Engineer: A lone tryptophan sits in a helix of this binding site, among leucines and charged side chains. The target is an excisionase-family DNA binding domain-containing protein from Flavobacteriaceae.

Its sequence, possibly just one domain, is: MSLQIIQDSEEFERKIDLKLNQLETNLISQLKQEFQPKTPEEYLSRSEVAKLLKVTTATLDRWTDQGKLKRYGLGARVFYKRSEVEESLIQLK

The starting minibinder is: SPEESVRRARRDDLIGAAAALREVREARPGSPGDRAEVVRSVERLARRFPANRDIYDLLREAMQ

The two are predicted to dock like this:
Amino acid sequence: MSLQIIQDSEEFERKIDLKLNQLETNLISQLKQEFQPKTPEEYLSRSEVAKLLKVTTATLDRWTDQGKLKRYGLGARVFYKRSEVEESLIQLK
Amino acid sequence: SPEESVRRARRDDLIGAAAALREVREARPGSPGDRAEVVRSVERLARRFPANRDIYDLLREAMQ
Repeated sequence: MSLQIIQDSEEFERKIDLKLNQLETNLISQLKQEFQPKTPEEYLSRSEVAKLLKVTTATLDRWTDQGKLKRYGLGARVFYKRSEVEESLIQLK
Repeated sequence: SPEESVRRARRDDLIGAAAALREVREARPGSPGDRAEVVRSVERLARRFPANRDIYDLLREAMQ
């Protein structure tokens, strides 16, 4: 692979990374700007969180194991707090 | 209420898009140097959110 092809590929990846960062910043800003009156805590099952995030349960389990999400419950009865799921995506917490 | 339902649906869409972005970033933790892999990652994101204009615009950018 020529040096120019390697440099062009690195430039493309950098460009896409910048666009991904910008998109993420815009989404987080929109989440923060939405008015959110105080509401009772909503408890979500494992499958409900996966549906909300539109990820597989395997991805949800991985994020939980990494400490990005906190799972509550005993034995086979587990749940997540919706507010904490939302906070994990904002990254400032 | 209809207004509350619309607000919740919008929040759910934003939450899902943010989670999908995190998943795309995890699939590319380093600098693999493979343009085709970058395009595939963005394509997977766009398929999951076919109505999201910002994600669609990202796909168009990646395919240039």

How do they meet?

Analyst: Mainly through binder helix 1, which lies across the target's leucines and Trp63. Every structure and outcome here is a prediction, with no measured affinity behind it. Each variant carries binder mutations and is compared with the parent sequence, the best design so far.

Engineer: What do Arg22→Ile, Glu23→Ala and Glu26→Lys do in helix 1?

Analyst: Computed binding drops sharply. All three original residues rest against target Trp63, and Glu26 forms salt bridges with target Arg62 and Lys68. No reliable pose emerges, but lysine plausibly repels those basic neighbours.

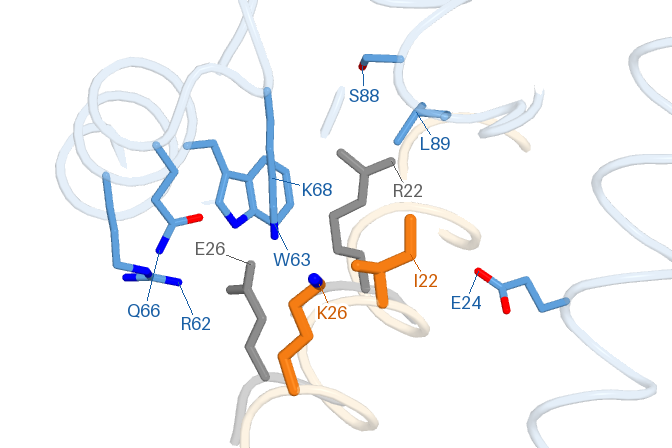
Glu26→Lys and Arg22→Ile are overlaid on the earlier pose near target Arg62, Trp63 and Lys68, with old side chains gray, new ones orange and target residues blue. Dashes in these pictures mark polar contacts in a single prediction; the discussion ignores those that don't recur across predictions.

Engineer: And Ile15→Phe, Arg22→Gln and Arg28→Met?

Analyst: They are predicted to be deleterious. Ile15 sits among target Leu31, Leu52 and Leu89, where a ring may be too bulky, and methionine cannot keep Arg28's salt bridge to target Glu13. The new placement is uncertain.

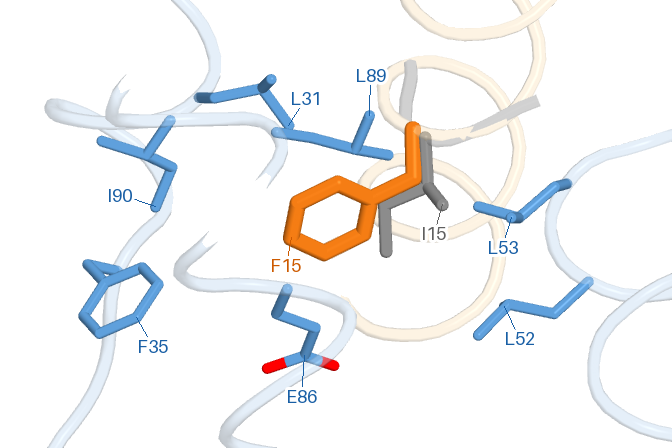
Ile15→Phe is shown with target Leu31, Leu52 and Leu89.

Engineer: What about Asp34→Glu and Arg35→Leu in helix 2, with Phe49→Lys in a loop?

Analyst: Computed binding falls a long way. The original residues touch target Glu13, Phe12 and Lys54, respectively. Putting lysine beside lysine may be costly, though there is no dependable pose to check.

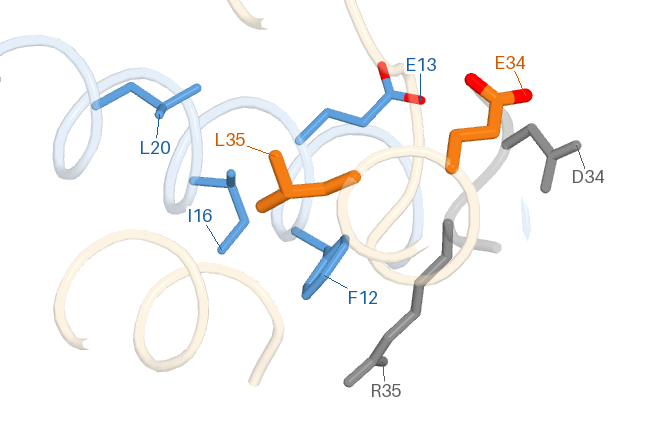
Arg35→Leu and Asp34→Glu are overlaid on the earlier pose near target Phe12 and Glu13.

Engineer: How do Ile15→Leu, Arg22→Tyr and Asp57→Glu fare?

Analyst: Computed binding goes up greatly, and this becomes the parent sequence. Leu15 keeps isoleucine's partners, and position 57 in helix 3 has no steady contact either way. Arg22 holds a positive charge near target Lys68, whereas tyrosine hydrogen-bonds to that lysine and packs against it, Trp63 and Leu92. Relieving repulsion may help, but the pose also shifts, bringing binder Glu37 to target Thr56, so no mutation earns sole credit.

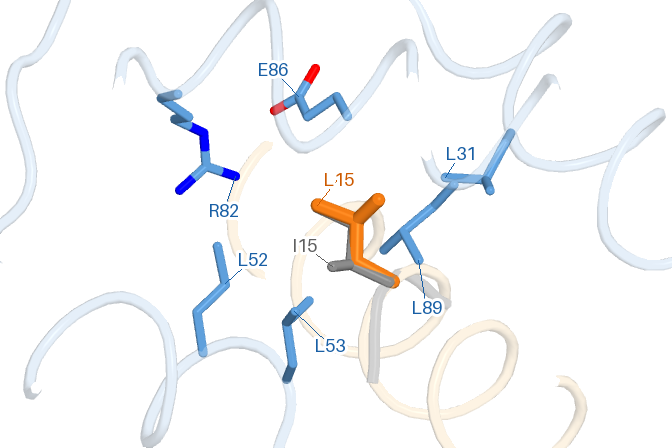
Ile15→Leu is shown among target Leu31, Leu52 and Leu89.

Engineer: From there, what of Tyr22→Arg, Arg48→Glu and Glu57→Asp?

Analyst: The set is predicted to be strongly deleterious. Arginine still reaches target Trp63 and Leu92, but bonds to Ser88 instead of Lys68, and the pose shifts. Positions 48 and 57 make no lasting contacts, which points to losing tyrosine as the likely cause.

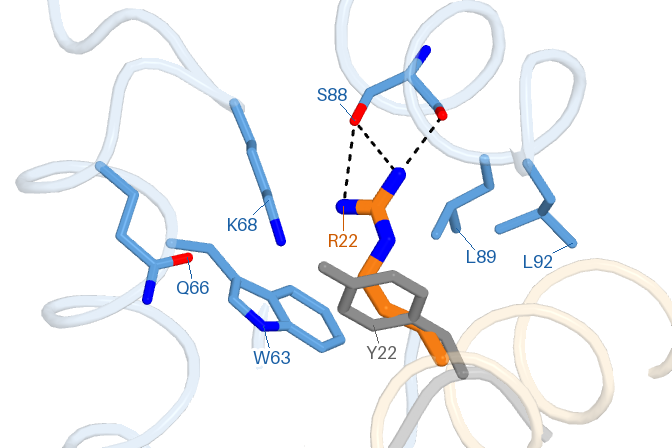
Tyr22→Arg appears beside target Trp63, Lys68 and Ser88.

Engineer: Suppose Arg48→Glu comes with Asp34→Glu and Asp54→Glu?

Analyst: That is predicted to be beneficial, and all three join the parent sequence. These positions in helices 2 and 3 have no steady target contact before or after, so the cause is unclear. Elsewhere, binder Asp12, Glu23 and Glu26 gain polar contacts with target Lys54, Thr59 and Lys68, respectively, while some packing is lost.

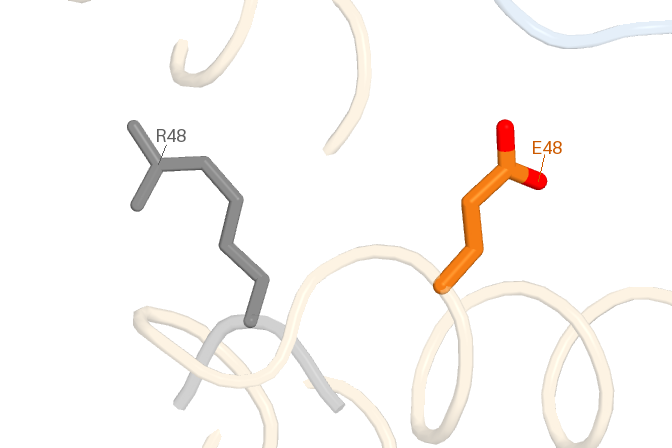
Arg48→Glu is shown with the old binder laid onto the new pose and no target residue close enough to draw.

Engineer: What follows from Asp12→Ser, Leu14→Val and Ile55→Leu?

Analyst: A steep fall in computed binding, with no trustworthy pose. Serine lacks the charge that pairs Asp12 with target Arg82, and valine may be too short for target Gln30 and Leu31. Ile55's fit against target Leu23 could change too.

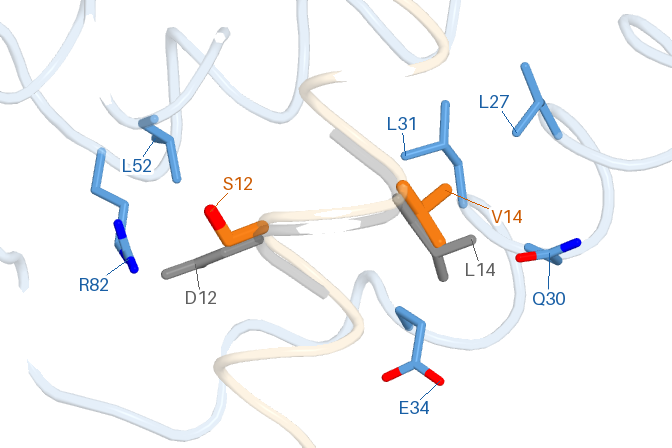
Leu14→Val and Asp12→Ser appear with target Gln30, Leu31 and Arg82.

Engineer: And Asp13→Glu, Gly16→Ala and Arg60→Ile?

Analyst: They are predicted to be neutral, so the parent sequence stays. Ala16 packs against target Lys54, while binder Asp12 loses its backbone hydrogen bond there, perhaps an even trade. Neither Glu13 nor Ile60 steadily touches the target.

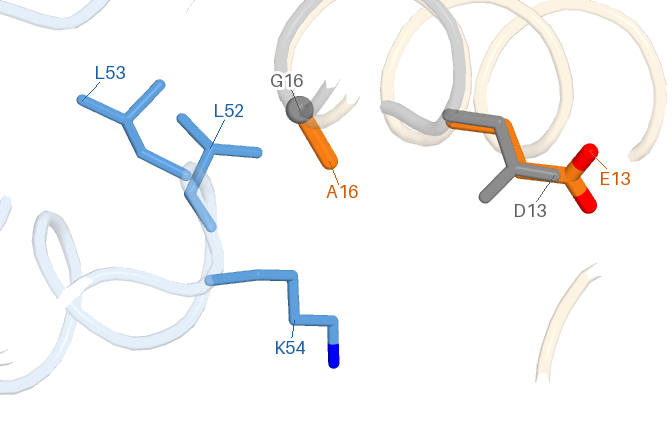
Gly16→Ala and Asp13→Glu are shown near target Leu52, Leu53 and Lys54.

Engineer: What happens with Asp12→Pro, Glu26→Arg and Leu59→Tyr?

Analyst: Computed binding goes far down, and the binder's position is unresolved. Proline may distort helix 1, arginine would face target Arg62 and Lys68 with a like charge, and tyrosine may crowd target Leu23.

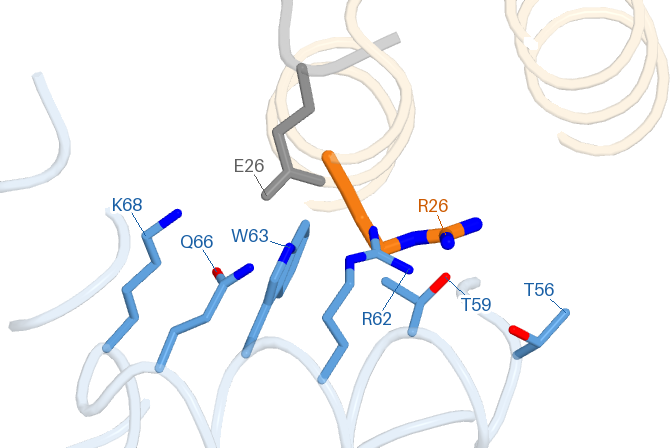
Glu26→Arg is overlaid on the earlier pose near target Arg62, Trp63 and Lys68.

Engineer: How about Tyr22→Lys, Leu45→Lys and Leu59→Ile?

Analyst: This variant is predicted to be highly deleterious. Lys22 keeps target Trp63 but loses Lys68 and Leu92, and Lys45 only grazes target Lys54. Ile59 still meets target Leu23. Both new positive charges arrive near target lysines, probably a poor match.

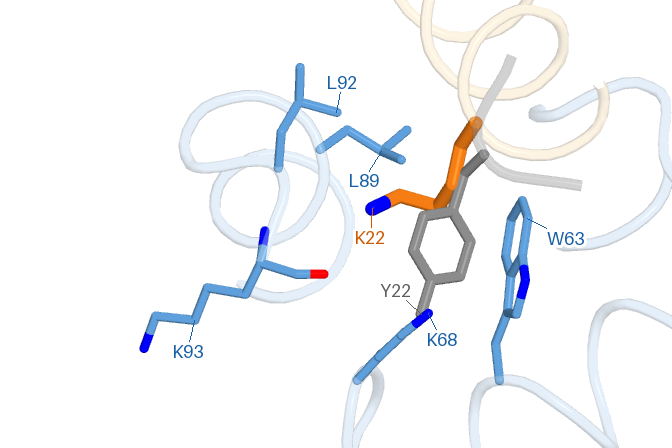
Tyr22→Lys appears with target Trp63, Lys68 and Leu92.

Engineer: What do Glu23→Ile, Glu26→Lys and Phe49→Ser give?

Analyst: Much lower computed binding, without a credible pose. Isoleucine cannot make Glu23's hydrogen bond to target Thr59, position 26 again reverses charge, and serine removes the ring lying against target Lys54.

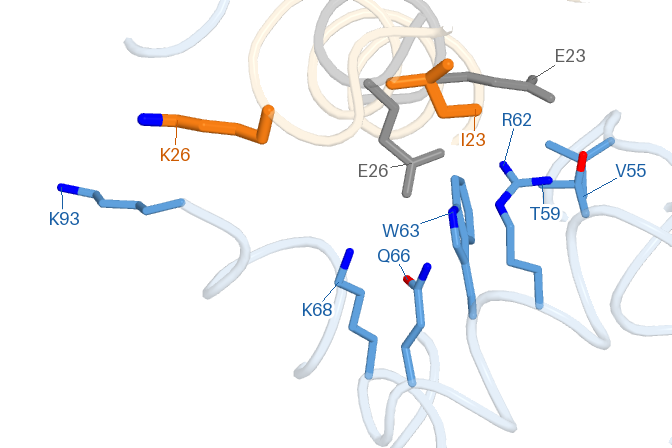
Glu23→Ile and Glu26→Lys are overlaid on the earlier pose near target Thr59, Arg62 and Trp63.

Engineer: And Ala18→Ile, Leu21→His and Leu45→Trp?

Analyst: Computed binding goes down heavily. In a shifted pose, Ile18 meets target Leu27, but His21 loses target Leu23 and Trp45 leaves target Lys54. Polar histidine may suit this leucine-rich stretch poorly, and the added bulk may displace the helices.

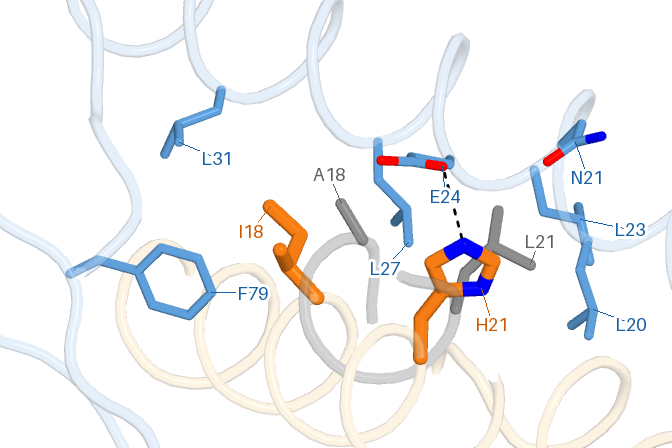
Leu21→His and Ala18→Ile are shown with target Leu20, Leu23 and Leu27.

Engineer: What about Arg11→Asn, Leu21→Phe and Leu45→Phe?

Analyst: Together they are predicted to be very deleterious. Arg11 stretches along target Leu31, Glu34 and Phe35 and pairs with Glu86, which short, neutral asparagine is unlikely to match. The complex is too uncertain to show how the rings fit.

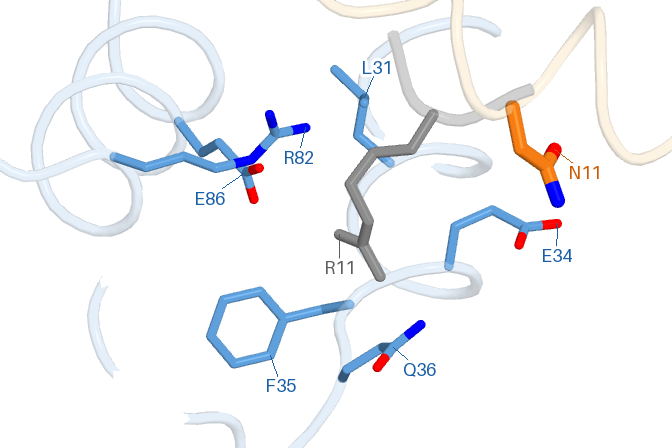
Arg11→Asn is overlaid on the earlier pose near target Glu34, Phe35 and Glu86.

Engineer: Where do Asp12→Trp, Gly16→Glu and Arg25→Asn lead?

Analyst: To a large drop in computed binding and no settled pose. The charges pairing Asp12 with target Arg82 and Arg25 with target Glu24 both vanish. Glutamate may also lack room where glycine skims target Leu52 and Leu53.

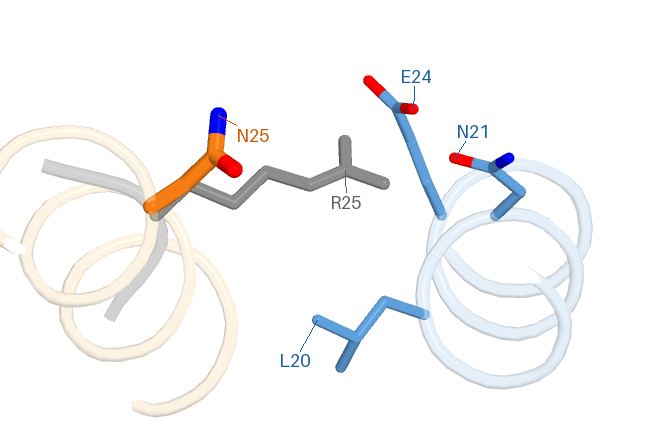
Arg25→Asn is overlaid on the earlier pose near target Asn21 and Glu24.

Engineer: Consider Asp13→Pro, Leu14→Ala and Leu15→Thr.

Analyst: Computed binding plunges. Both binder leucines cover target Leu31, and smaller or more polar replacements would probably expose it, while proline may disrupt helix 1. The new contacts cannot be read reliably.

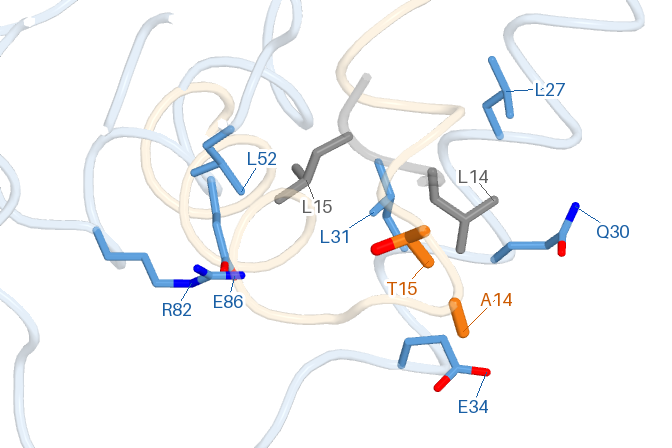
Leu15→Thr and Leu14→Ala are overlaid on the earlier pose near target Gln30, Leu31 and Leu52.

Engineer: What if Leu21→Phe and Leu45→Phe come with Glu61→Asp?

Analyst: Computed binding again goes far down, with no convincing pose even though binder Arg11 remains. Phenylalanine may not fit Leu21's place against target Leu20 and Leu23, or Leu45's against target Lys54. Shortening Glu61 could also cost its contact with target Ile16.

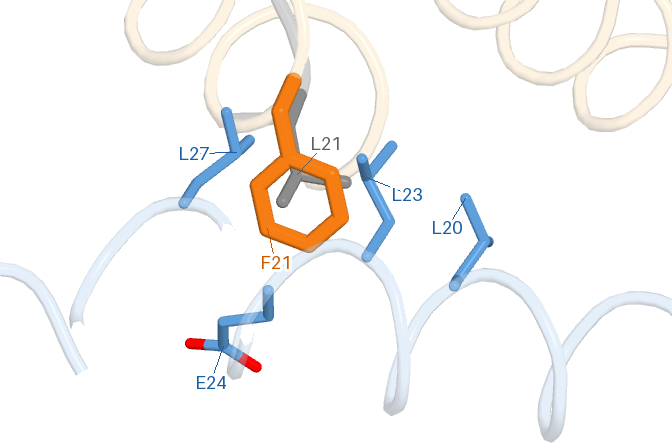
Leu21→Phe appears beside target Leu20, Leu23 and Glu24.

Engineer: And Asp12→His, Glu23→Gln and Leu59→Val?

Analyst: They are predicted to be severely deleterious, leaving the arrangement in doubt. Histidine gives up the acid facing target Arg82, glutamine may alter the bond to target Thr59, and valine has less reach toward target Leu23.

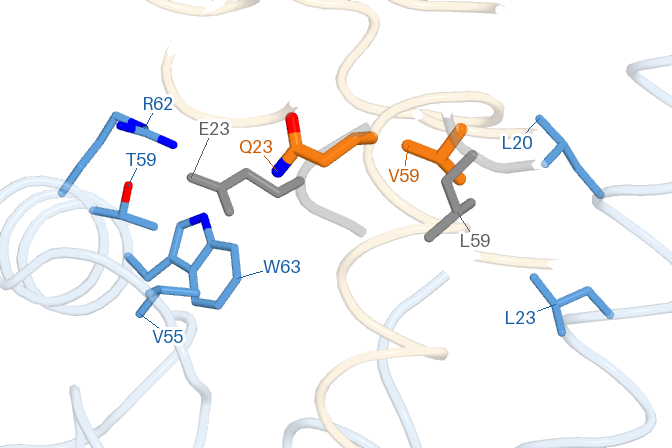
Glu23→Gln and Leu59→Val are overlaid on the earlier pose near target Leu23, Thr59 and Trp63.

Engineer: How do Leu14→Ile, Glu26→Ala and Glu61→Asp compare?

Analyst: Computed binding is far lower. Ile14 keeps leucine's partners, but Ala26 loses target Arg62, Trp63 and Lys68, and Asp61 loses target Ile16. Binder Glu23 picks up a salt bridge to target Arg62, apparently too little to compensate.

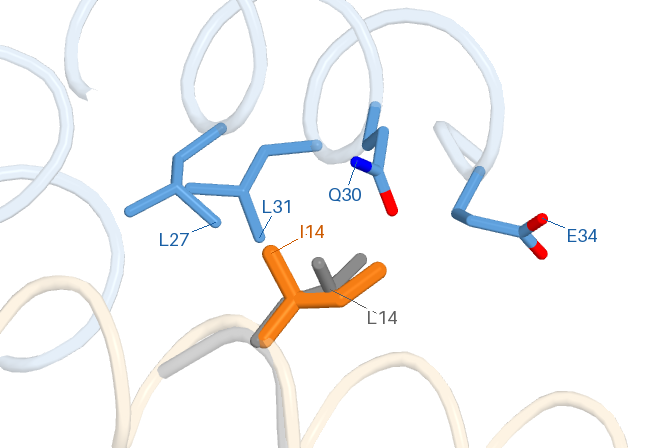
Leu14→Ile is shown with target Gln30 and Leu31.

Engineer: What of Arg11→Met, Leu14→Gly and Gly16→Asn?

Analyst: The combination is predicted to be strongly deleterious. Met11 retains packing against target Glu34 and Phe35 but loses the Glu86 salt bridge, and Gly14 hardly reaches target Leu31. Asn16 meets target Lys54, while binder Tyr22 loses its hold on target Lys68.

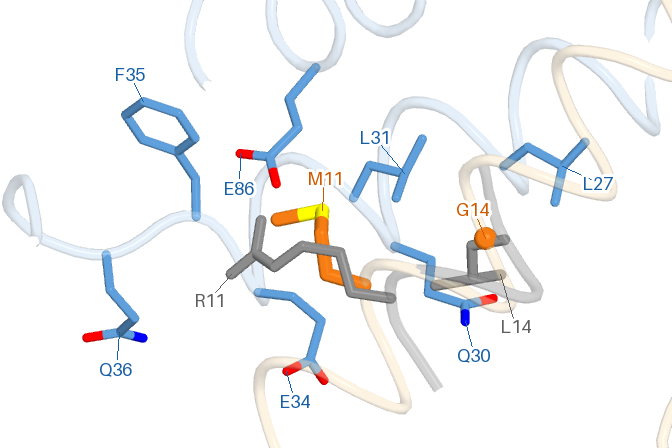
Arg11→Met and Leu14→Gly appear with target Leu31, Phe35 and Glu86.

Engineer: Which design comes out best overall?

Analyst: The one combining Ile15→Leu, Arg22→Tyr and Asp57→Glu with Asp34→Glu, Arg48→Glu and Asp54→Glu. Its computed binding is far above the starting design's, and its interface is confidently predicted.

Its sequence is: SPEESVRRARRDDLLGAAAALYEVREARPGSPGERAEVVRSVERLAREFPANREIYELLREAMQ

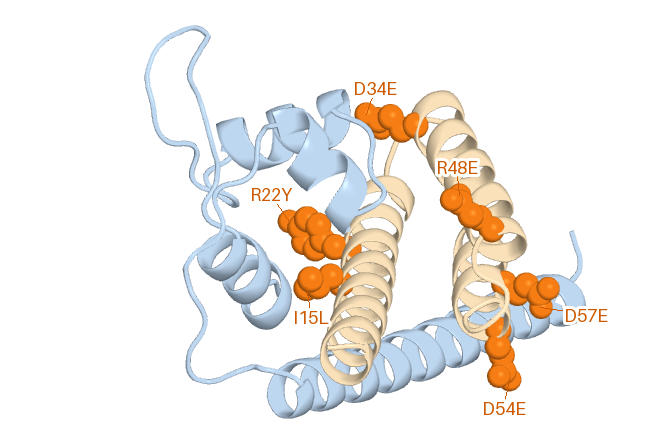
The final complex shows the target in pale blue and the binder in pale orange, with side chains that differ from the start as orange spheres.

Engineer: So what does this target want from a binder?

Analyst: The predictions favor an interface carried by helix 1, though the mutations come in groups, so each position's role is inferred. Around target Trp63, they favor tyrosine at binder position 22, offering a ring and a hydrogen bond, and glutamates at 23 and 26, facing target Thr59, Arg62 and Lys68.

They favor leucines at binder positions 14, 15 and 21 against the target's leucines, supported by aliphatic residues at 55, 58 and 59 and by nonpolar Leu45 and Phe49 along target Lys54. Binder Arg11, Asp12 and Arg25 supply opposite charges for target Glu86, Arg82 and Glu24.

They disfavor positive charge at binder positions 22 and 26 or beside target Lys54, rings at 15 and 21, prolines in helix 1, and trimming the side chains that cover target Leu31 or form the salt bridges.